User: The target is the Spore coat protein U domain-containing protein from a Vulcanimicrobiota bacterium.

Target sequence: MHRPLATVLLLTALVVPATARARNVSRFGVNIISCVVNSNGGNLTNGVNLVYYNTHDSAATEVDFRVNYKGQHYLLIDKGTFTRGAQINHNLTNSLTGQPWYGPAPKLCRVERVYLANGTALY

Starting nanobody, numbered sequentially like the target: QVQLQESGGGLVQAGGSLRLSCVASGRISSDSSLVWFRQAPGKERKFVAAILRGDTFYAESVKGRFTISRDNAKNTVHLQMNSLKPEDTAVYYCHSFNEYTNEQYWGKGTQVTVSS

The predicted pose of the binder on its target:
Amino acid sequence: MHRPLATVLLLTALVVPATARARNVSRFGVNIISCVVNSNGGNLTNGVNLVYYNTHDSAATEVDFRVNYKGQHYLLIDKGTFTRGAQINHNLTNSLTGQPWYGPAPKLCRVERVYLANGTALY
Amino acid sequence: QVQLQESGGGLVQAGGSLRLSCVASGRISSDSSLVWFRQAPGKERKFVAAILRGDTFYAESVKGRFTISRDNAKNTVHLQMNSLKPEDTAVYYCHSFNEYTNEQYWGKGTQVTVSS
Repeated sequence: MHRPLATVLLLTALVVPATARARNVSRFGVNIISCVVNSNGGNLTNGVNLVYYNTHDSAATEVDFRVNYKGQHYLLIDKGTFTRGAQINHNLTNSLTGQPWYGPAPKLCRVERVYLANGTALY
Repeated sequence: QVQLQESGGGLVQAGGSLRLSCVASGRISSDSSLVWFRQAPGKERKFVAAILRGDTFYAESVKGRFTISRDNAKNTVHLQMNSLKPEDTAVYYCHSFNEYTNEQYWGKGTQVTVSS
């Protein structure tokens, strides 16, 4: 049994001011606000729209997301410079060819790894 | 198990205002985000606004015009939409997401139509 791993990079980063405080943060210091299957009739059809923010003092340079869609696990990678408090809204797609993704959400969408500009990696 | 129900959509002229509400039928964890999405015909579903533990988040296209708020006592989230434009025309969906448990719920949507 094989699991396709996809590396997808969308170069457009949406940076907005975020609130300075969060009472509960994930152990990665990156919180997912929403993770929704990114589908329409003329766009990328096998990935997600991810909205998330970074609460670390250091900027995040890469956030790796584990997504389960119909029993398959994917690693979707977002690279950039995500300063503390920045809200990120990116479309991340599976670069491997395959069936389009449908429905509103995957079964699992979580942070798996974060790389910080200060050289720290969080697992 | 939890059902989300949107209300407050309708027809409005450009420059006008609408207030959307989303009521949950059961408990939504304080660790869950409450999110508004919208979808115009033939287009992808797009993030509009979210609230998580008092922090608010907005798509750039609506920032300064839309305000999200949550009433925990009434299990309700609101979207105040001001200075509406024809490009705001869409079905608006309420969504909740818990990043720790991955519990998710969706409403059925409410139509907003902004005429020029």

Model: Every structure and every verdict on binding here comes from computation, not from experiment.

User: What does R53G do in the nanobody's CDR2?

Model: It ranks higher and becomes the current lead. The arginine only grazes target V25 and N31, and glycine just brushes target R23. Binder D31 gains a backbone hydrogen bond with target N24, and binder L52 meets target R23. Removing a bulky positive group may let this arginine-rich stretch settle closer.

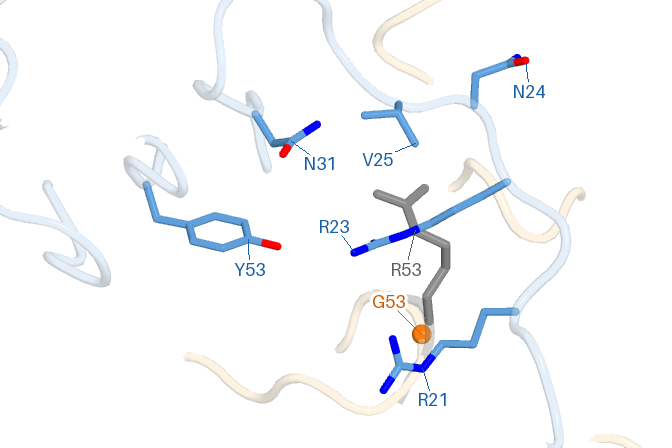
R53G near target R23, V25 and N31, with the old side chain gray, the new one orange and target residues blue. These views use one predicted model apiece and draw its polar contacts as dashes; only those that persist from model to model count as bonds in the text.

User: With G53 in place, what about S33K+F57L+F97S?

Model: The variant ranks far lower, with no reliable placement on the target. In the lead, binder S33 hydrogen-bonds to the target's I33 backbone, F57 lies against target I33, Y53 and Q87, and F97 covers target I32. Three contact points change together, so none can be singled out.

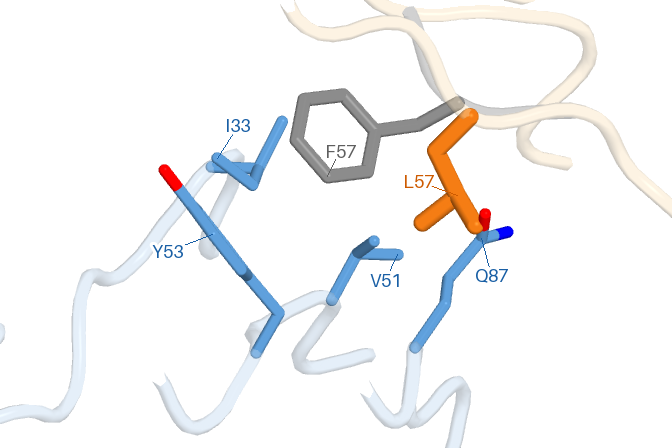
F57L, laid onto the earlier design's pose, near target I33, Y53 and Q87.

User: How does E99F fare in CDR3?

Model: The modelled interaction gets weaker. Glutamate touches target N31 and I32 and hydrogen-bonds to the I32 backbone. Phenylalanine keeps both contacts and adds target N24 and S26, but cannot make that bond, which suggests the polar link matters more than extra surface.

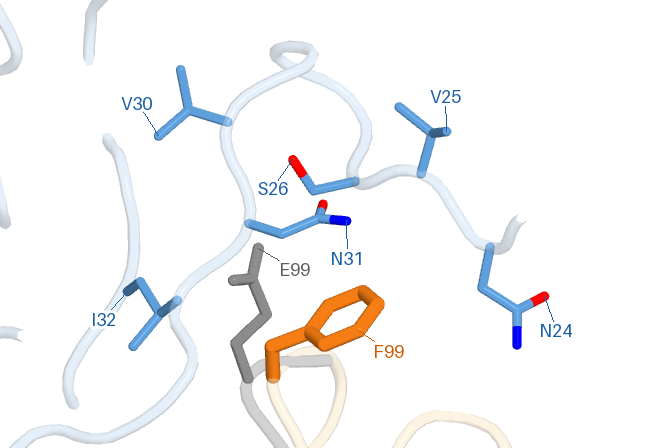
E99F among target N24, S26, N31 and I32.

User: And F57V by itself?

Model: It ranks much worse, and the complex can no longer be modelled with confidence. The lead's ring spans target I33, Y53 and Q87. Valine is also hydrophobic, but it is short and branches next to the backbone, so it probably cannot reach across this patch.

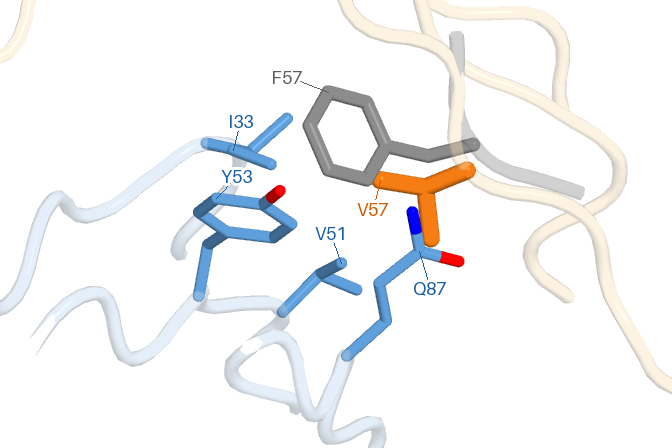
F57V beside target I33, Y53 and Q87.

User: What happens with Y58N+F97M?

Model: The ranking drops steeply, leaving no dependable pose. Binder Y58 bonds to target Q87 through its own backbone, which asparagine could in principle also do. Methionine replaces the rigid ring over target I32 with a flexible chain. Either substitution could be responsible.

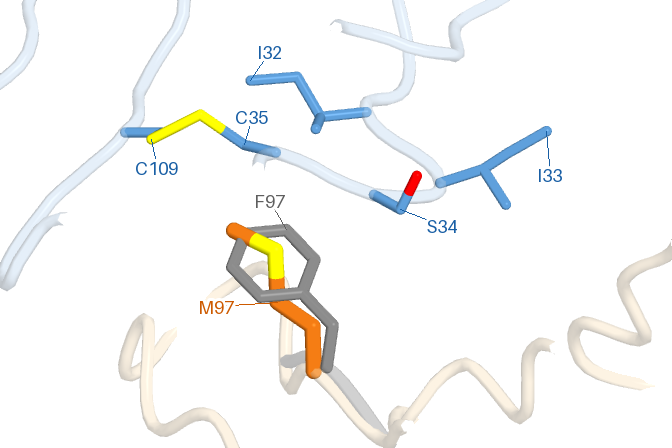
F97M near target I32, I33, S34 and C35.

User: What does S33G+G53L give?

Model: It ranks far below the current lead, without a trustworthy placement. Glycine removes the serine side chain that sits against target I33, while leucine restores bulk near target R23. Both are plausible costs, but the trial does not separate them.

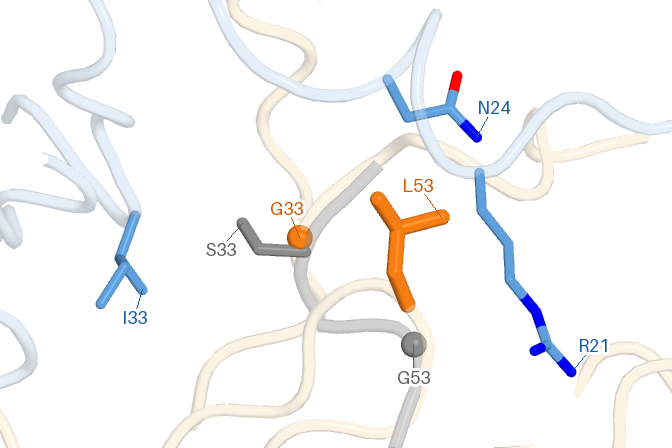
G53L and S33G with target R21, N24 and I33.

User: How about T56P+Y58G+Q104D?

Model: This ranks much lower too, and its pose is uncertain. Binder T56 has no consistent target contact, but proline and glycine could distort CDR2 around the bond to target Q87. Aspartate also lacks the side-chain donor that Q104 can offer the target's P106 backbone.

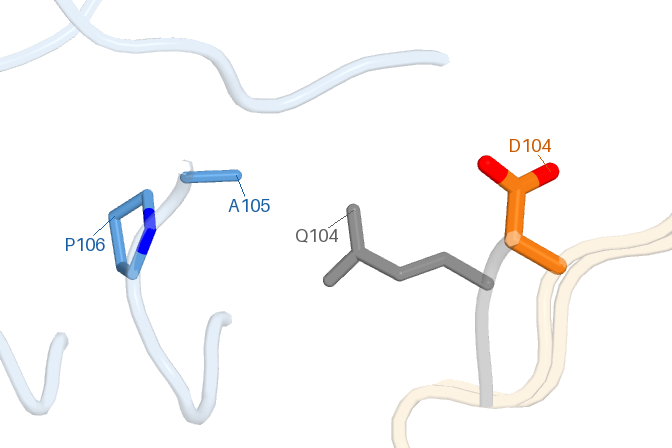
Q104D next to target A105 and P106.

User: What comes of G53R+N102G?

Model: The predicted interaction weakens. Binder N102 rests against target L108 and hydrogen-bonds to the C109 backbone, whereas glycine only skims K107 and L108. With arginine back, binder D31 also loses its hold on target N24. Wider contact by binder F97 does not compensate.

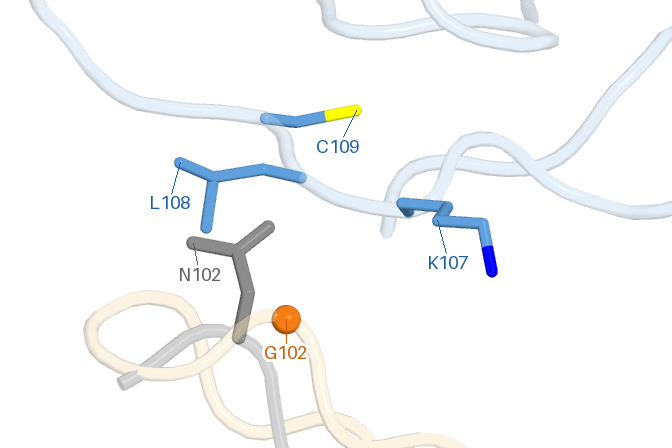
N102G beside target K107, L108 and C109.

User: And G54K+F57N?

Model: The pair ranks far worse and yields no convincing complex. Binder G54 makes no lasting contact, though lysine could strain its turn. Asparagine may be too short for the target I33, Y53 and Q87 patch that phenylalanine covers.

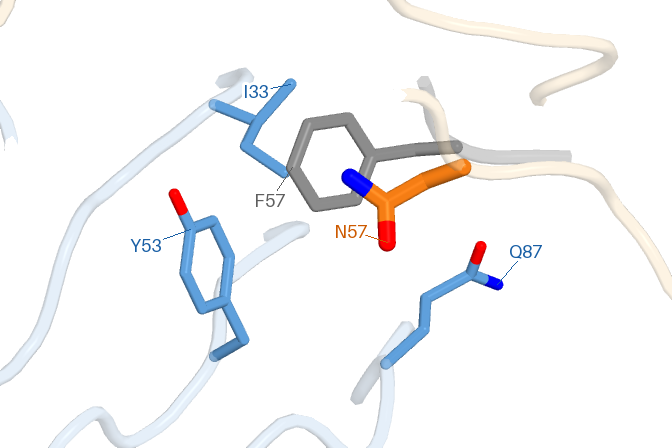
F57N near target I33, Y53 and Q87.

User: What is the effect of V35I+G53V?

Model: It ranks lower. Isoleucine touches target S34 just as valine does, while V53 finds no stable partner. Binder F37 loses target S34, and binder D31 loses its hydrogen bonds to target N24. The added bulk may nudge neighbours out of position.

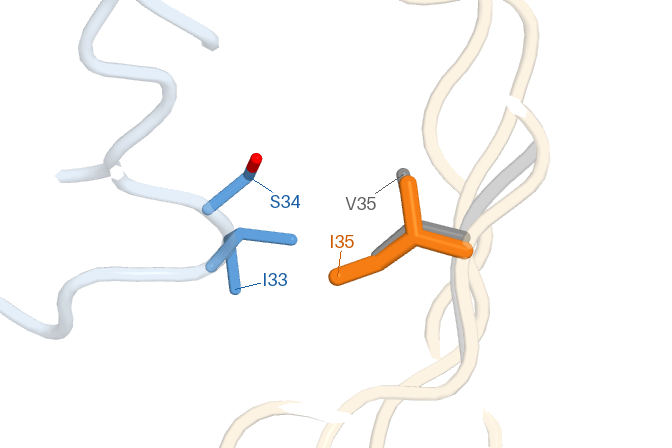
V35I next to target I33 and S34.

User: How does E99Q+Y100F do?

Model: The modelled interaction gets stronger, making this the current lead. Glutamine keeps the bond to the target's I32 backbone and adds one to target N31, plausibly because an amide can both donate and accept. F100 gives up tyrosine's hydrogen bonds to target N24, S26 and N31 but lies along N24, V25 and S26. Neither substitution is tested alone, so the gain belongs to the pair.

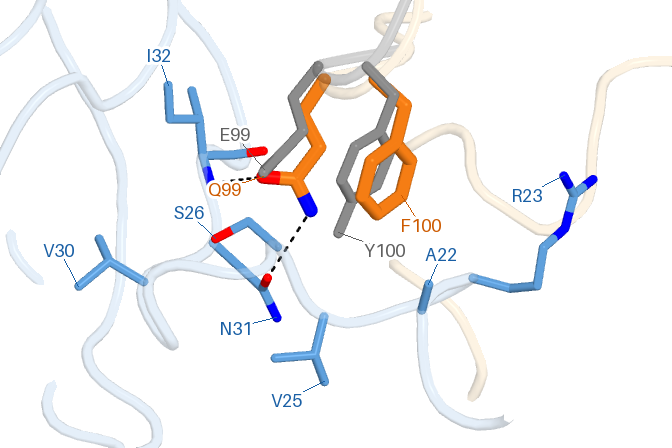
E99Q and Y100F with target V25, S26, N31 and I32.

User: From that lead, what about Q99L+F100D?

Model: It ranks far lower. Leucine touches target N24 and I32 but forfeits both of glutamine's hydrogen bonds. Aspartate abandons the ring's contact with target N24 through S26 and only grazes R23, so the opposite charge appears to offer little in return.

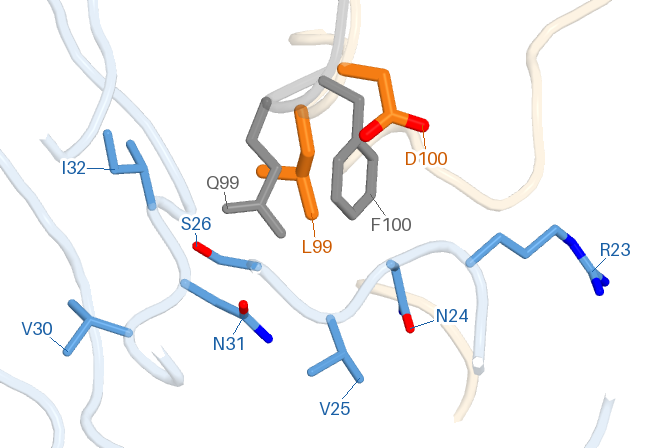
Q99L and F100D near target R23, N24, N31 and I32.

User: What does D31Q+F57I+F97M do?

Model: The ranking falls sharply, and no pose is reliable. Binder D31 is by now only marginally in contact with target R23 and N24. The likelier costs are losing the ring over target I32 and giving position 57 a valine-like branch, though neither is isolated.

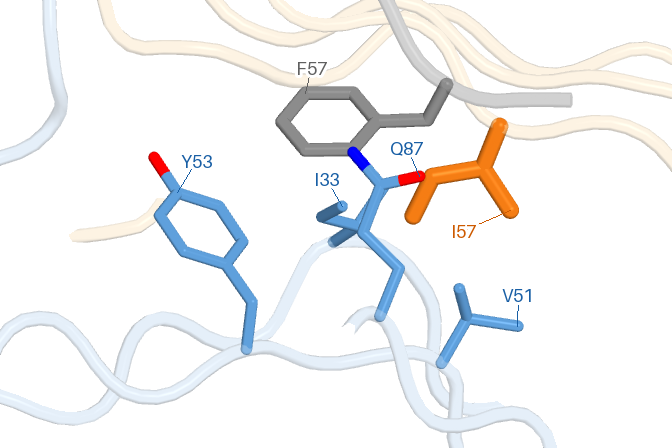
F57I beside target I33, Y53 and Q87.

User: And Y58F?

Model: The ranking is essentially unchanged, so the current lead stays. The bond to target Q87 comes from the binder's backbone and survives, suggesting the tyrosine hydroxyl is dispensable.

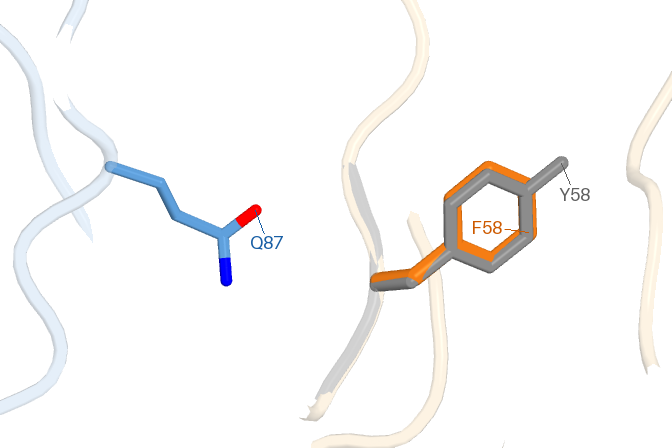
Y58F next to target Q87.

User: What about F57L alone?

Model: It ranks about level and is not carried forward. Leucine keeps the contacts with target I33, Y53 and Q87, so an aromatic ring is not required. It branches farther out than valine, which may preserve the reach. This also casts suspicion on the other substitutions in S33K+F57L+F97S, although the lead has since changed.

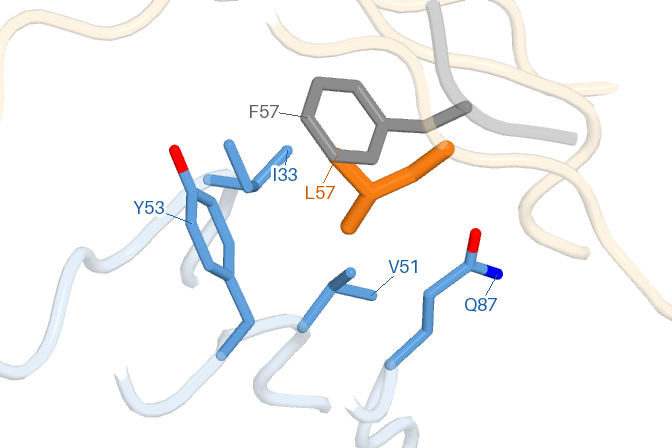
F57L with target I33, Y53 and Q87.

User: How does S30L fare in CDR1?

Model: The predicted interaction holds steady, and the lead is retained. Serine brushes target N24, and leucine brushes target A20 instead. The position seems too peripheral to reward a hydrophobic side chain.

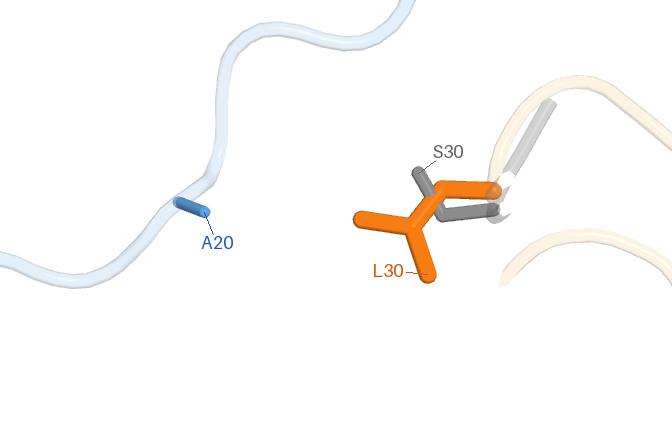
S30L near target A20.

User: What happens with Q99L+F100R+Q104N?

Model: The modelled interaction gets much weaker. Leucine loses the hydrogen bonds to target N31 and I32. Arginine replaces the ring's contacts with a positive charge near target R23, which probably repels it. The shorter N104 touches target A105 but loses the bond to the P106 backbone.

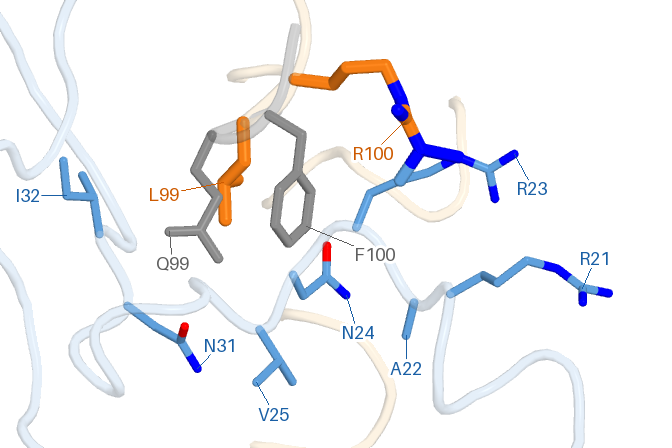
Q99L and F100R near target R23, N31 and I32.

User: And L52F?

Model: It ranks about the same and is not kept. Leucine hardly reaches target Y53, while phenylalanine settles against target N24 and I33. The contacts do not explain why this brings no gain.

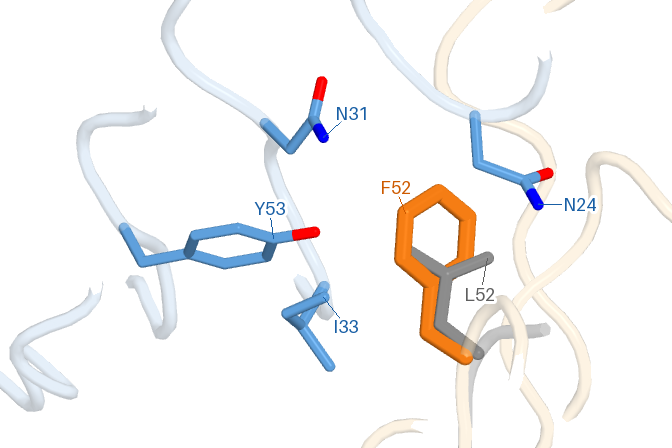
L52F among target N24, I33 and Y53.

User: What does G53A+F57Q+N102F give?

Model: It ranks better and becomes the current lead. F102 trades asparagine's bond to the target's C109 backbone for broad contact with K107, L108, C109 and R110, whose nonpolar portions can suit a ring. Q57 gives up target Y53 but keeps I33 and hydrogen-bonds to Q87. A53, like glycine, has no consistent partner. Framework R45 also gains a bond to the target's V37 backbone. No single substitution can take the credit.

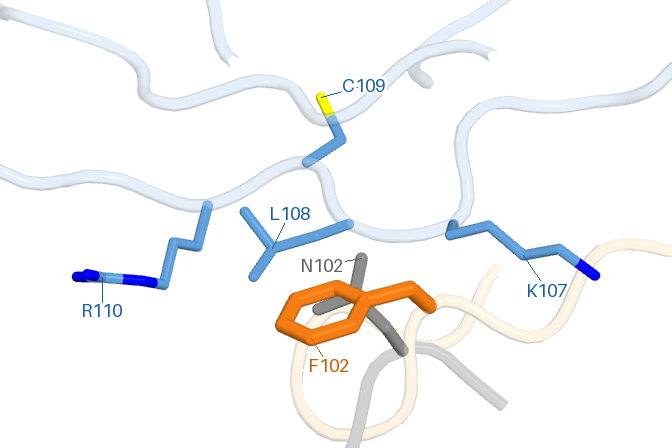
N102F alongside target K107, L108, C109 and R110.

User: Which design is best overall, and what does this target want?

Model: That latest lead is best, ranking far above the start with a confidently modelled interface. It carries R53A+F57Q+E99Q+Y100F+N102F.

Final sequence: QVQLQESGGGLVQAGGSLRLSCVASGRISSDSSLVWFRQAPGKERKFVAAILAGDTQYAESVKGRFTISRDNAKNTVHLQMNSLKPEDTAVYYCHSFNQFTFEQYWGKGTQVTVSS

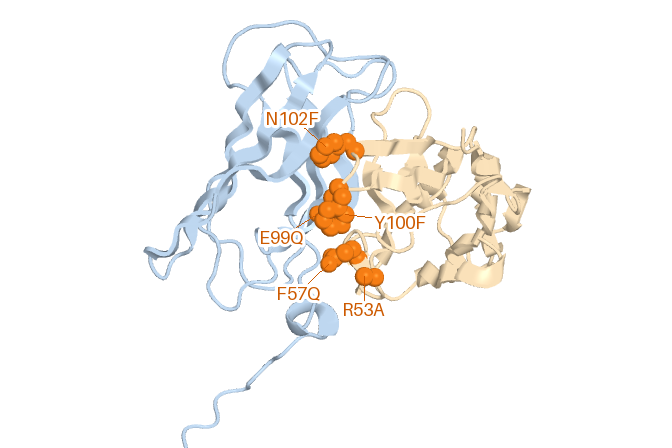
The final complex, with the target pale blue, the binder pale orange and side chains that differ from the start as orange spheres.

The predictions favor a binder anchored along the target strand from N31 to V36. Binder S33 and Q99 supply hydrogen bonds there, while F97 and framework F37 and W106 supply aromatic contact. S33 and F97 are worth keeping, although they are only ever replaced in combinations.

On the flanks, the favored design places binder F100 against target V25 and S26, F102 along target K107 to R110, and Q104 within hydrogen-bonding reach of the target backbone. Binder position 57 appears to need reach toward target I33 and Q87, which phenylalanine, leucine and glutamine provide. Position 53 does best small, as glycine or alanine, and position 58 accepts tyrosine or phenylalanine.

The predictions disfavor valine at binder position 57 and a hydrophobic replacement for the hydrogen-bonding residue at 99. With less certainty, because the evidence comes from combined substitutions, they also argue against isoleucine or asparagine at 57, renewed bulk at 53, and either charge in place of the ring at 100.